Student: What surface does this nanobody cover on its target, a DUF3055 domain-containing protein from Alicyclobacillaceae?

Target: MAEGFLLYDETEQTSTRYLGYAGEHGRYDVAIINTGHFFGKRLVISIQNGRSAILNDEDAANIPYLMQAFDIRSEDEAAEFSELLLANL

Starting nanobody: EVQLLESGGGEVQPGGSLRLSCAASGFTFSKYFMHWYRQAPGKQREWVSTILKSGSTHYAESVKGRFTISRDNAKNTLYLQMSSLRAEDTAVYYCARHDSDDPDTLVWGQGTLVTVKP

Computed backbone of the complex, before any changes:
Amino acid sequence: MAEGFLLYDETEQTSTRYLGYAGEHGRYDVAIINTGHFFGKRLVISIQNGRSAILNDEDAANIPYLMQAFDIRSEDEAAEFSELLLANL
Amino acid sequence: EVQLLESGGGEVQPGGSLRLSCAASGFTFSKYFMHWYRQAPGKQREWVSTILKSGSTHYAESVKGRFTISRDNAKNTLYLQMSSLRAEDTAVYYCARHDSDDPDTLVWGQGTLVTVKP
Repeated sequence: MAEGFLLYDETEQTSTRYLGYAGEHGRYDVAIINTGHFFGKRLVISIQNGRSAILNDEDAANIPYLMQAFDIRSEDEAAEFSELLLANL
Repeated sequence: EVQLLESGGGEVQPGGSLRLSCAASGFTFSKYFMHWYRQAPGKQREWVSTILKSGSTHYAESVKGRFTISRDNAKNTLYLQMSSLRAEDTAVYYCARHDSDDPDTLVWGQGTLVTVKP
């Protein structure tokens, strides 16, 4: 019997902030989840494409990282997204 | 042909300063965000700083307050002023921009070595 088993099974009550922002270069619909599971970082989900990352202010300032993590193909969009995140994390 | 040529690296004592330059050619420099990365021996290449087309700047926490990124669009040149250098800043420093055809890919220079003596 090849079986998996649970390594952990935890439930957490979280606050989740939903933001929709229409910028000059794009539209950004995100959920920001404040959780204790990621060592002070927050889970950010792009509602539009389902991409997510666990990030803090340094990660949010890293425009190349945001482009890779959220599949953003425009530096102008990524810079706009960076500013949205930095203002709301 | 896109070219990025770093210079200004060298050997320095802890607490010292260096100014790196990146001469850019083959593209409209002022229309691109520019980045500095570094790679210490045996480590992955890591992001250091970004300067936007607007001149706005972003920094990795490890260098904030010690490094200053700037650009001179008239000279097609990117700069990194490094001060209060530490042994952990020893690395090959690369300038980069995103590829115009594939923004998930970075175009790199050849790098310039900065050595901070222990």

Tutor: A mostly helical patch, where the target's nonpolar I63, P64, M67 and A79 lie among charged residues such as R73, E75 and D76. All structures and binding effects here come from computation, not measurement. Numbering is sequential along each chain, with no antibody scheme.

Student: What does the first step, F33->P + H98->V, do?

Tutor: F33 in CDR1 rests on the target's I63, E75 and A79. H98 in CDR3 meets target P64 and M67 and hydrogen-bonds to E75. The pair is predicted to bind far worse, with no reliable placement. Proline may distort CDR1, but neither change is isolated.

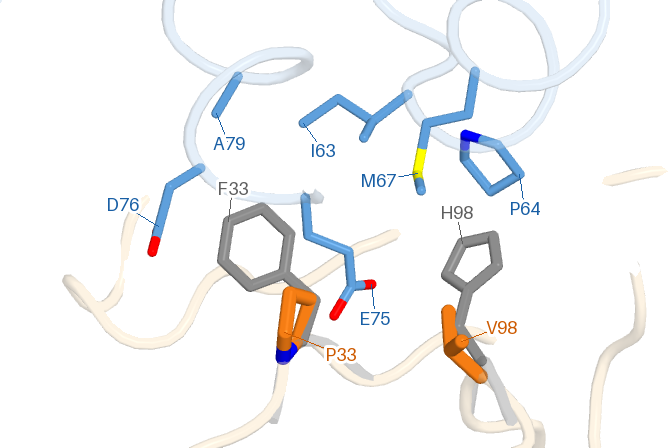
F33->P + H98->V overlaid on the earlier pose near target I63, M67 and E75, with old side chains gray, new ones orange and target residues blue. The close-ups each come from a single predicted structure, whose polar contacts are dashed; the text goes by what most predictions agree on, which may be fewer bonds.

Student: And T50->Y + D104->E?

Tutor: T50 in CDR2 grazes target I63 and P64, while D104 in CDR3 forms a salt bridge with R73 near the like-charged D71. The calculation strongly disfavors this variant and settles on no pose. Tyrosine's bulk or glutamate's extra length could be responsible.

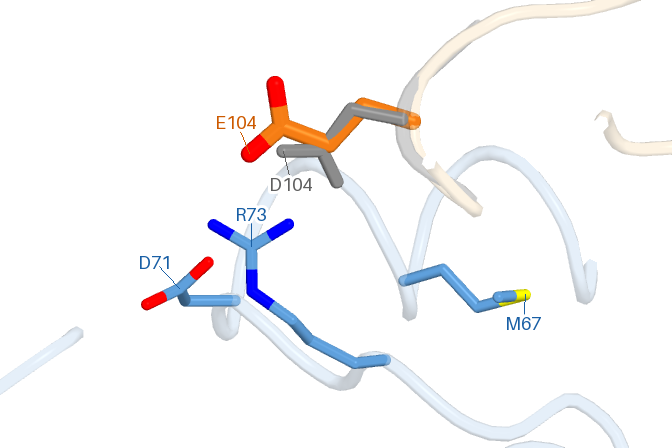
D104->E overlaid on the earlier pose, beside target M67, D71 and R73.

Student: What about F33->E + T50->I?

Tutor: Both old residues adjoin target I63, and F33 also touches E75 and A79. The modelled interface deteriorates sharply, leaving no dependable arrangement. A carboxylate near target E75 might be repelled, though isoleucine could also contribute.

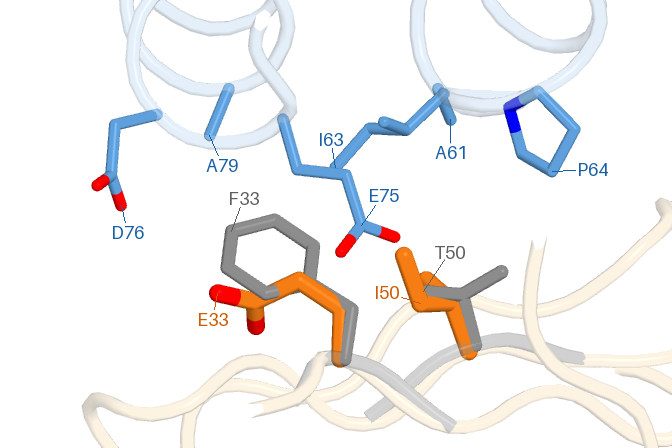
F33->E + T50->I overlaid on the earlier pose, near target I63, P64 and E75.

Student: How does K53->R fare?

Tutor: K53 in CDR2 makes a salt bridge with target D76. Arginine is predicted to bind better, and this becomes the running best. The bridge remains, while the binder's framework W47 loses contact with target P64. Arginine's broad charged group may meet the carboxylate more easily.

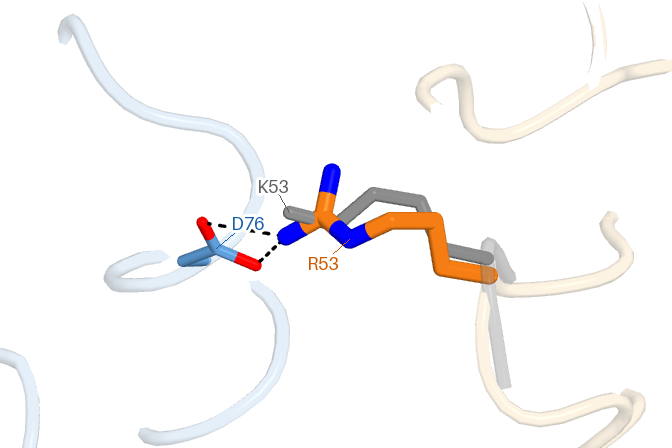
K53->R beside target D76.

Student: With R53 in place, what does T50->V do?

Tutor: T50 only brushes target I63 and P64. Valine is predicted to bind far worse, and no trustworthy pose emerges. The contacts don't explain this. Since the side chains are similar in size, threonine's hydroxyl may matter, perhaps within the binder itself.

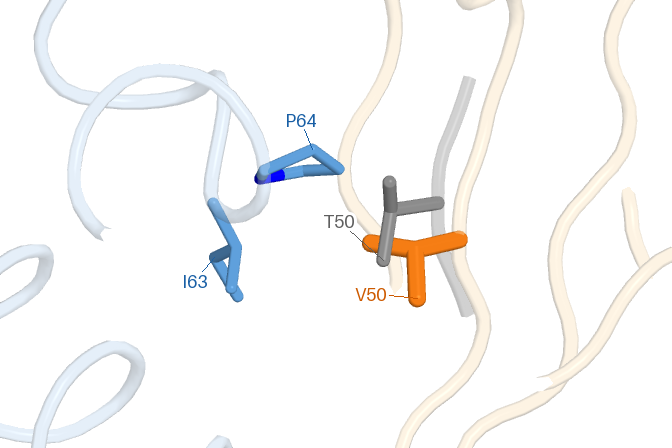
T50->V beside target I63 and P64.

Student: And F33->V + R53->K?

Tutor: F33 covers target I63, E75 and A79, and R53 pairs with D76. The combination is heavily disfavored by the calculation, with no convincing placement. Lysine was compatible with a pose in the starting design, so losing the ring probably adds to the damage.

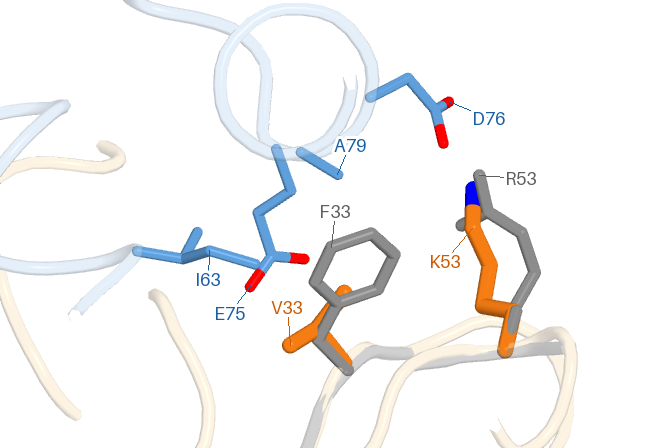
F33->V + R53->K overlaid on the earlier pose, near target I63, E75, D76 and A79.

Student: What happens with T50->Y alone?

Tutor: This replaces the threonine at the edge of target I63 and P64. The modelled interface deteriorates greatly, and the pose is uncertain. Crowding is plausible, but valine also fared badly, suggesting a need for threonine's small, polar side chain.

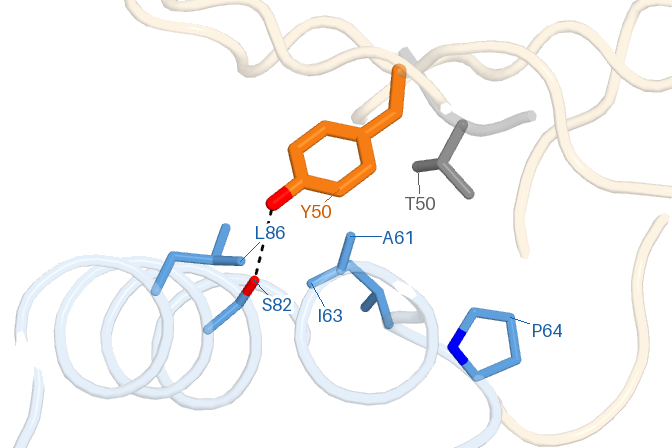
T50->Y among target I63, P64, S82 and L86.

Student: How about F33->Y + P103->Q?

Tutor: F33 lies against target I63, E75 and A79, and P103 in CDR3 against R73. This variant is predicted to bind worse. Y33 keeps those contacts and adds a hydrogen bond to target D76, while Q103 trades R73 for a bond to the E75 backbone. Losing proline's rigidity may outweigh the new bonds.

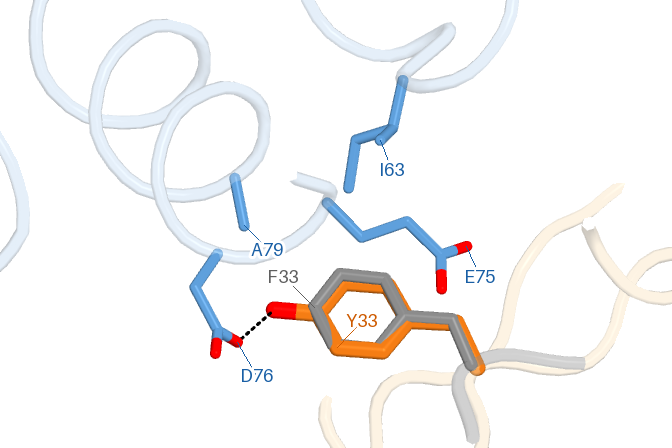
F33->Y with target I63, E75, D76 and A79.

Student: And F33->Y + H98->V?

Tutor: F33 has the same neighbors, and H98 touches target P64, M67 and E75. The modelled interface improves, so both changes join the running best. Y33 again bonds to target D76, and V98 retains M67 and E75. The hydroxyl plausibly suits this acidic spot, although neither change can take sole credit. The result also casts suspicion on their earlier partners, P33 and Q103.

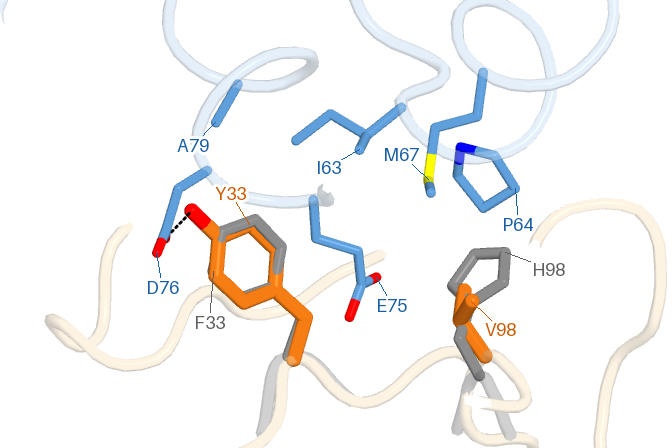
F33->Y + H98->V near target I63, M67, E75 and D76.

Student: What does L106->F do to that design?

Tutor: L106 in CDR3 has no lasting contact with the target. Predicted binding is about the same, and the change is not kept. F106 reaches target P64, and binder D104 regains its bridge to target R73, apparently for little net benefit.

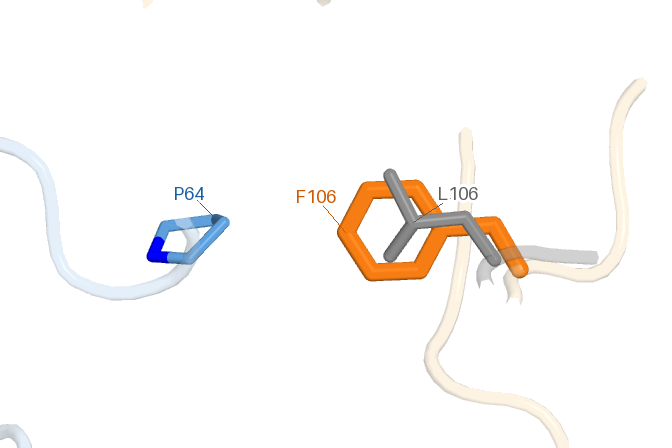
L106->F beside target P64.

Student: And L52->F?

Tutor: L52 in CDR2 leans on target I63. The calculation has no clear preference, so leucine stays. F52 also reaches target A79, but binder Y33 and H58 lose I63, among other shifts. Gains and losses may cancel.

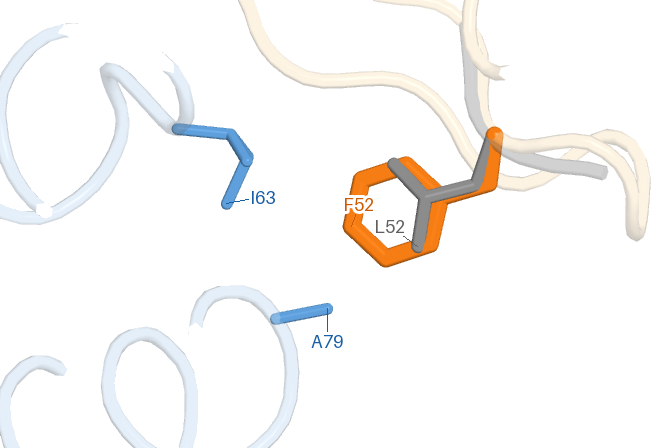
L52->F with target I63 and A79.

Student: What comes of V98->Y?

Tutor: V98 sits against target M67 and E75. Tyrosine is predicted to bind far worse, without a credible pose. Its ring may be hard to accommodate in this particular design.

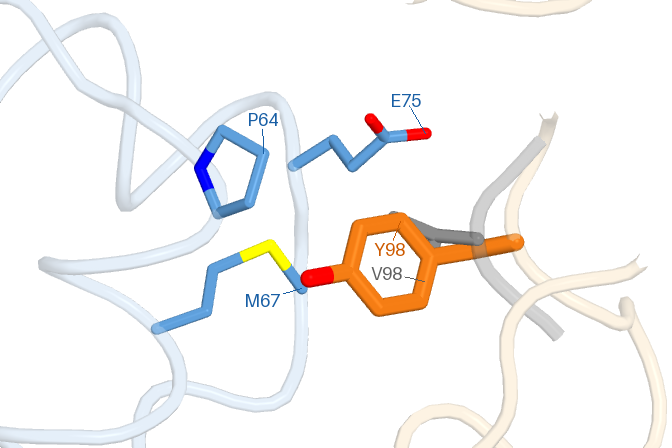
V98->Y near target P64, M67 and E75.

Student: How does H58->R + L106->F compare?

Tutor: H58 in CDR2 touches target A61 and I63 and hydrogen-bonds to the A61 backbone, while L106 has no steady partner. The pair is favored by the calculation and becomes the running best. R58 still touches target A61, and gains a hydrogen bond to S82 and a salt bridge with E83. F106 meets target P64. Since L106->F alone was neutral, arginine's reach to these polar partners probably drives the gain.

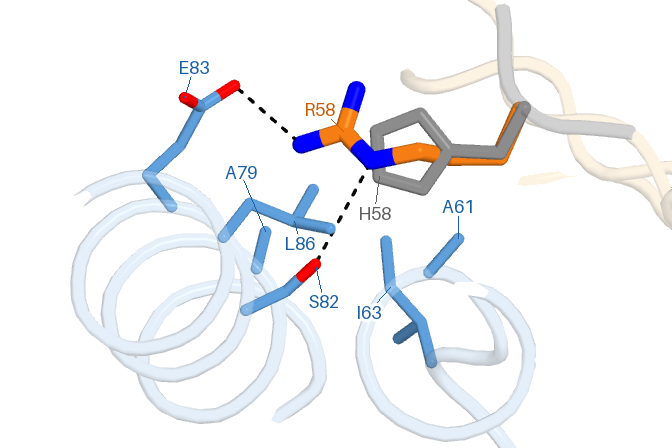
H58->R among target A61, I63, S82 and E83.

Student: What about Y33->K?

Tutor: Y33 rests on target E75 and A79, hydrogen-bonding to D76 and the E75 backbone. The modelled interface deteriorates severely, and no placement is dependable. Even beside acidic residues, a flexible positive side chain seems a poor substitute for the ring.

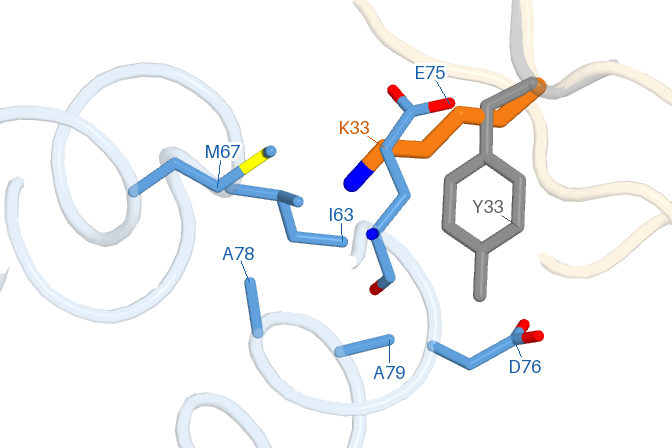
Y33->K overlaid on the earlier pose, near target E75, D76 and A79.

Student: And R53->K + R58->Y?

Tutor: R53 bridges to target D76, and R58 engages A61, S82 and E83. This step is predicted to bind worse. K53 keeps its bridge, while Y58 touches target A61, I63 and E83, with a hydrogen bond replacing the salt bridge. Both may cost something, since lysine trailed arginine earlier and tyrosine lacks the charge.

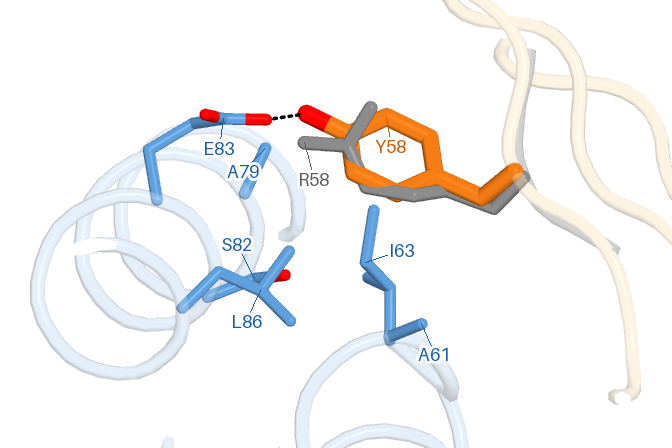
R58->Y among target A61, I63, S82 and E83.

Student: What does V98->Y do with R58 and F106 present?

Tutor: Here V98 touches only target E75. Predicted binding is essentially unchanged, so valine stays. Y98 contacts both M67 and E75 on the target. The contrast with its earlier result suggests that tolerance depends on the rest of the binder, perhaps on anchoring by R58.

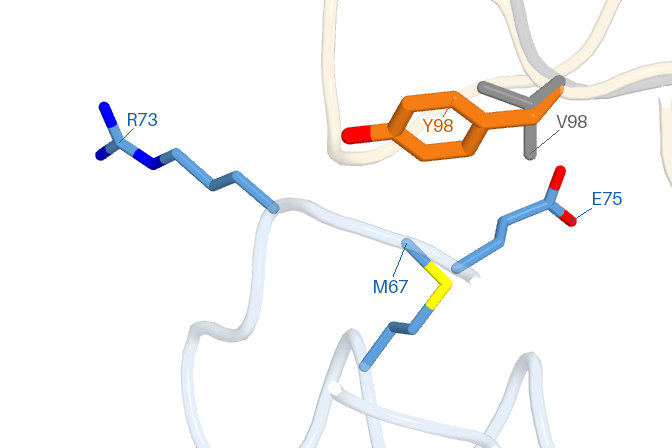
V98->Y near target M67, R73 and E75.

Student: And R58->T + P103->E?

Tutor: R58 holds target A61, S82 and E83, and P103 lies against R73. The calculation disfavors the pair. T58 keeps only target A61, bonding to its backbone, and E103 finds no steady partner. New binder contacts with target P64 and M67 apparently don't compensate for the losses, but the two changes cannot be separated.

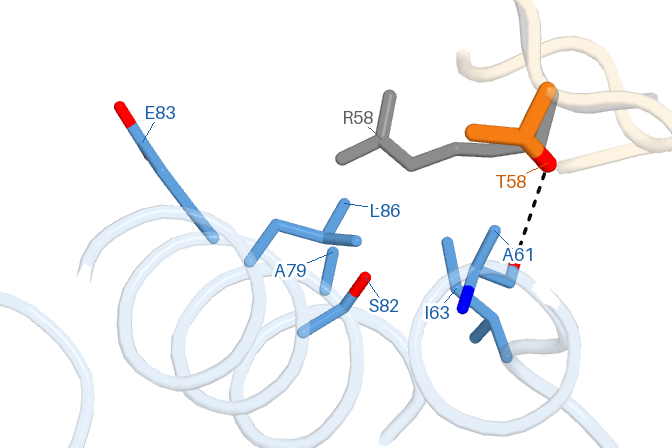
R58->T among target A61, I63, S82 and E83.

Student: Which design comes out best overall?

Tutor: The one carrying F33->Y + K53->R + H58->R + H98->V + L106->F. It is predicted to bind far better than the start, with moderate confidence in its modelled interface.

Its sequence: EVQLLESGGGEVQPGGSLRLSCAASGFTFSKYYMHWYRQAPGKQREWVSTILRSGSTRYAESVKGRFTISRDNAKNTLYLQMSSLRAEDTAVYYCARVDSDDPDTFVWGQGTLVTVKP

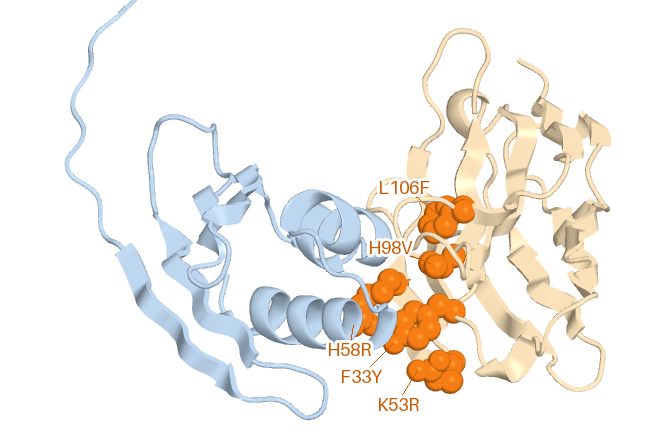
The whole final complex, with the target pale blue, the binder pale orange and side chains that differ from the start as orange spheres.

Student: So what does this target want from a binder?

Tutor: The predictions favor an aromatic ring at binder position 33, against target E75 and A79, with tyrosine also reaching D76. They favor arginines at 53 and 58, paired with target D76 and E83. Threonine is preferred at 50 despite its slight contact, and proline at 103 looks worth keeping, though it was only replaced alongside other changes.

In the model, binder H35 supports the interface at target P64 and E75, W47 at A61 and N62, and D104 at R73. Binder E61 also bonds to target E58. Extra aromatic bulk at binder 52 or 106 makes little predicted difference alone, and valine is a safer choice than tyrosine at 98. The calculations argue against removing the ring at 33, putting greasy or bulky residues at 50, or giving up the positive charge at 58.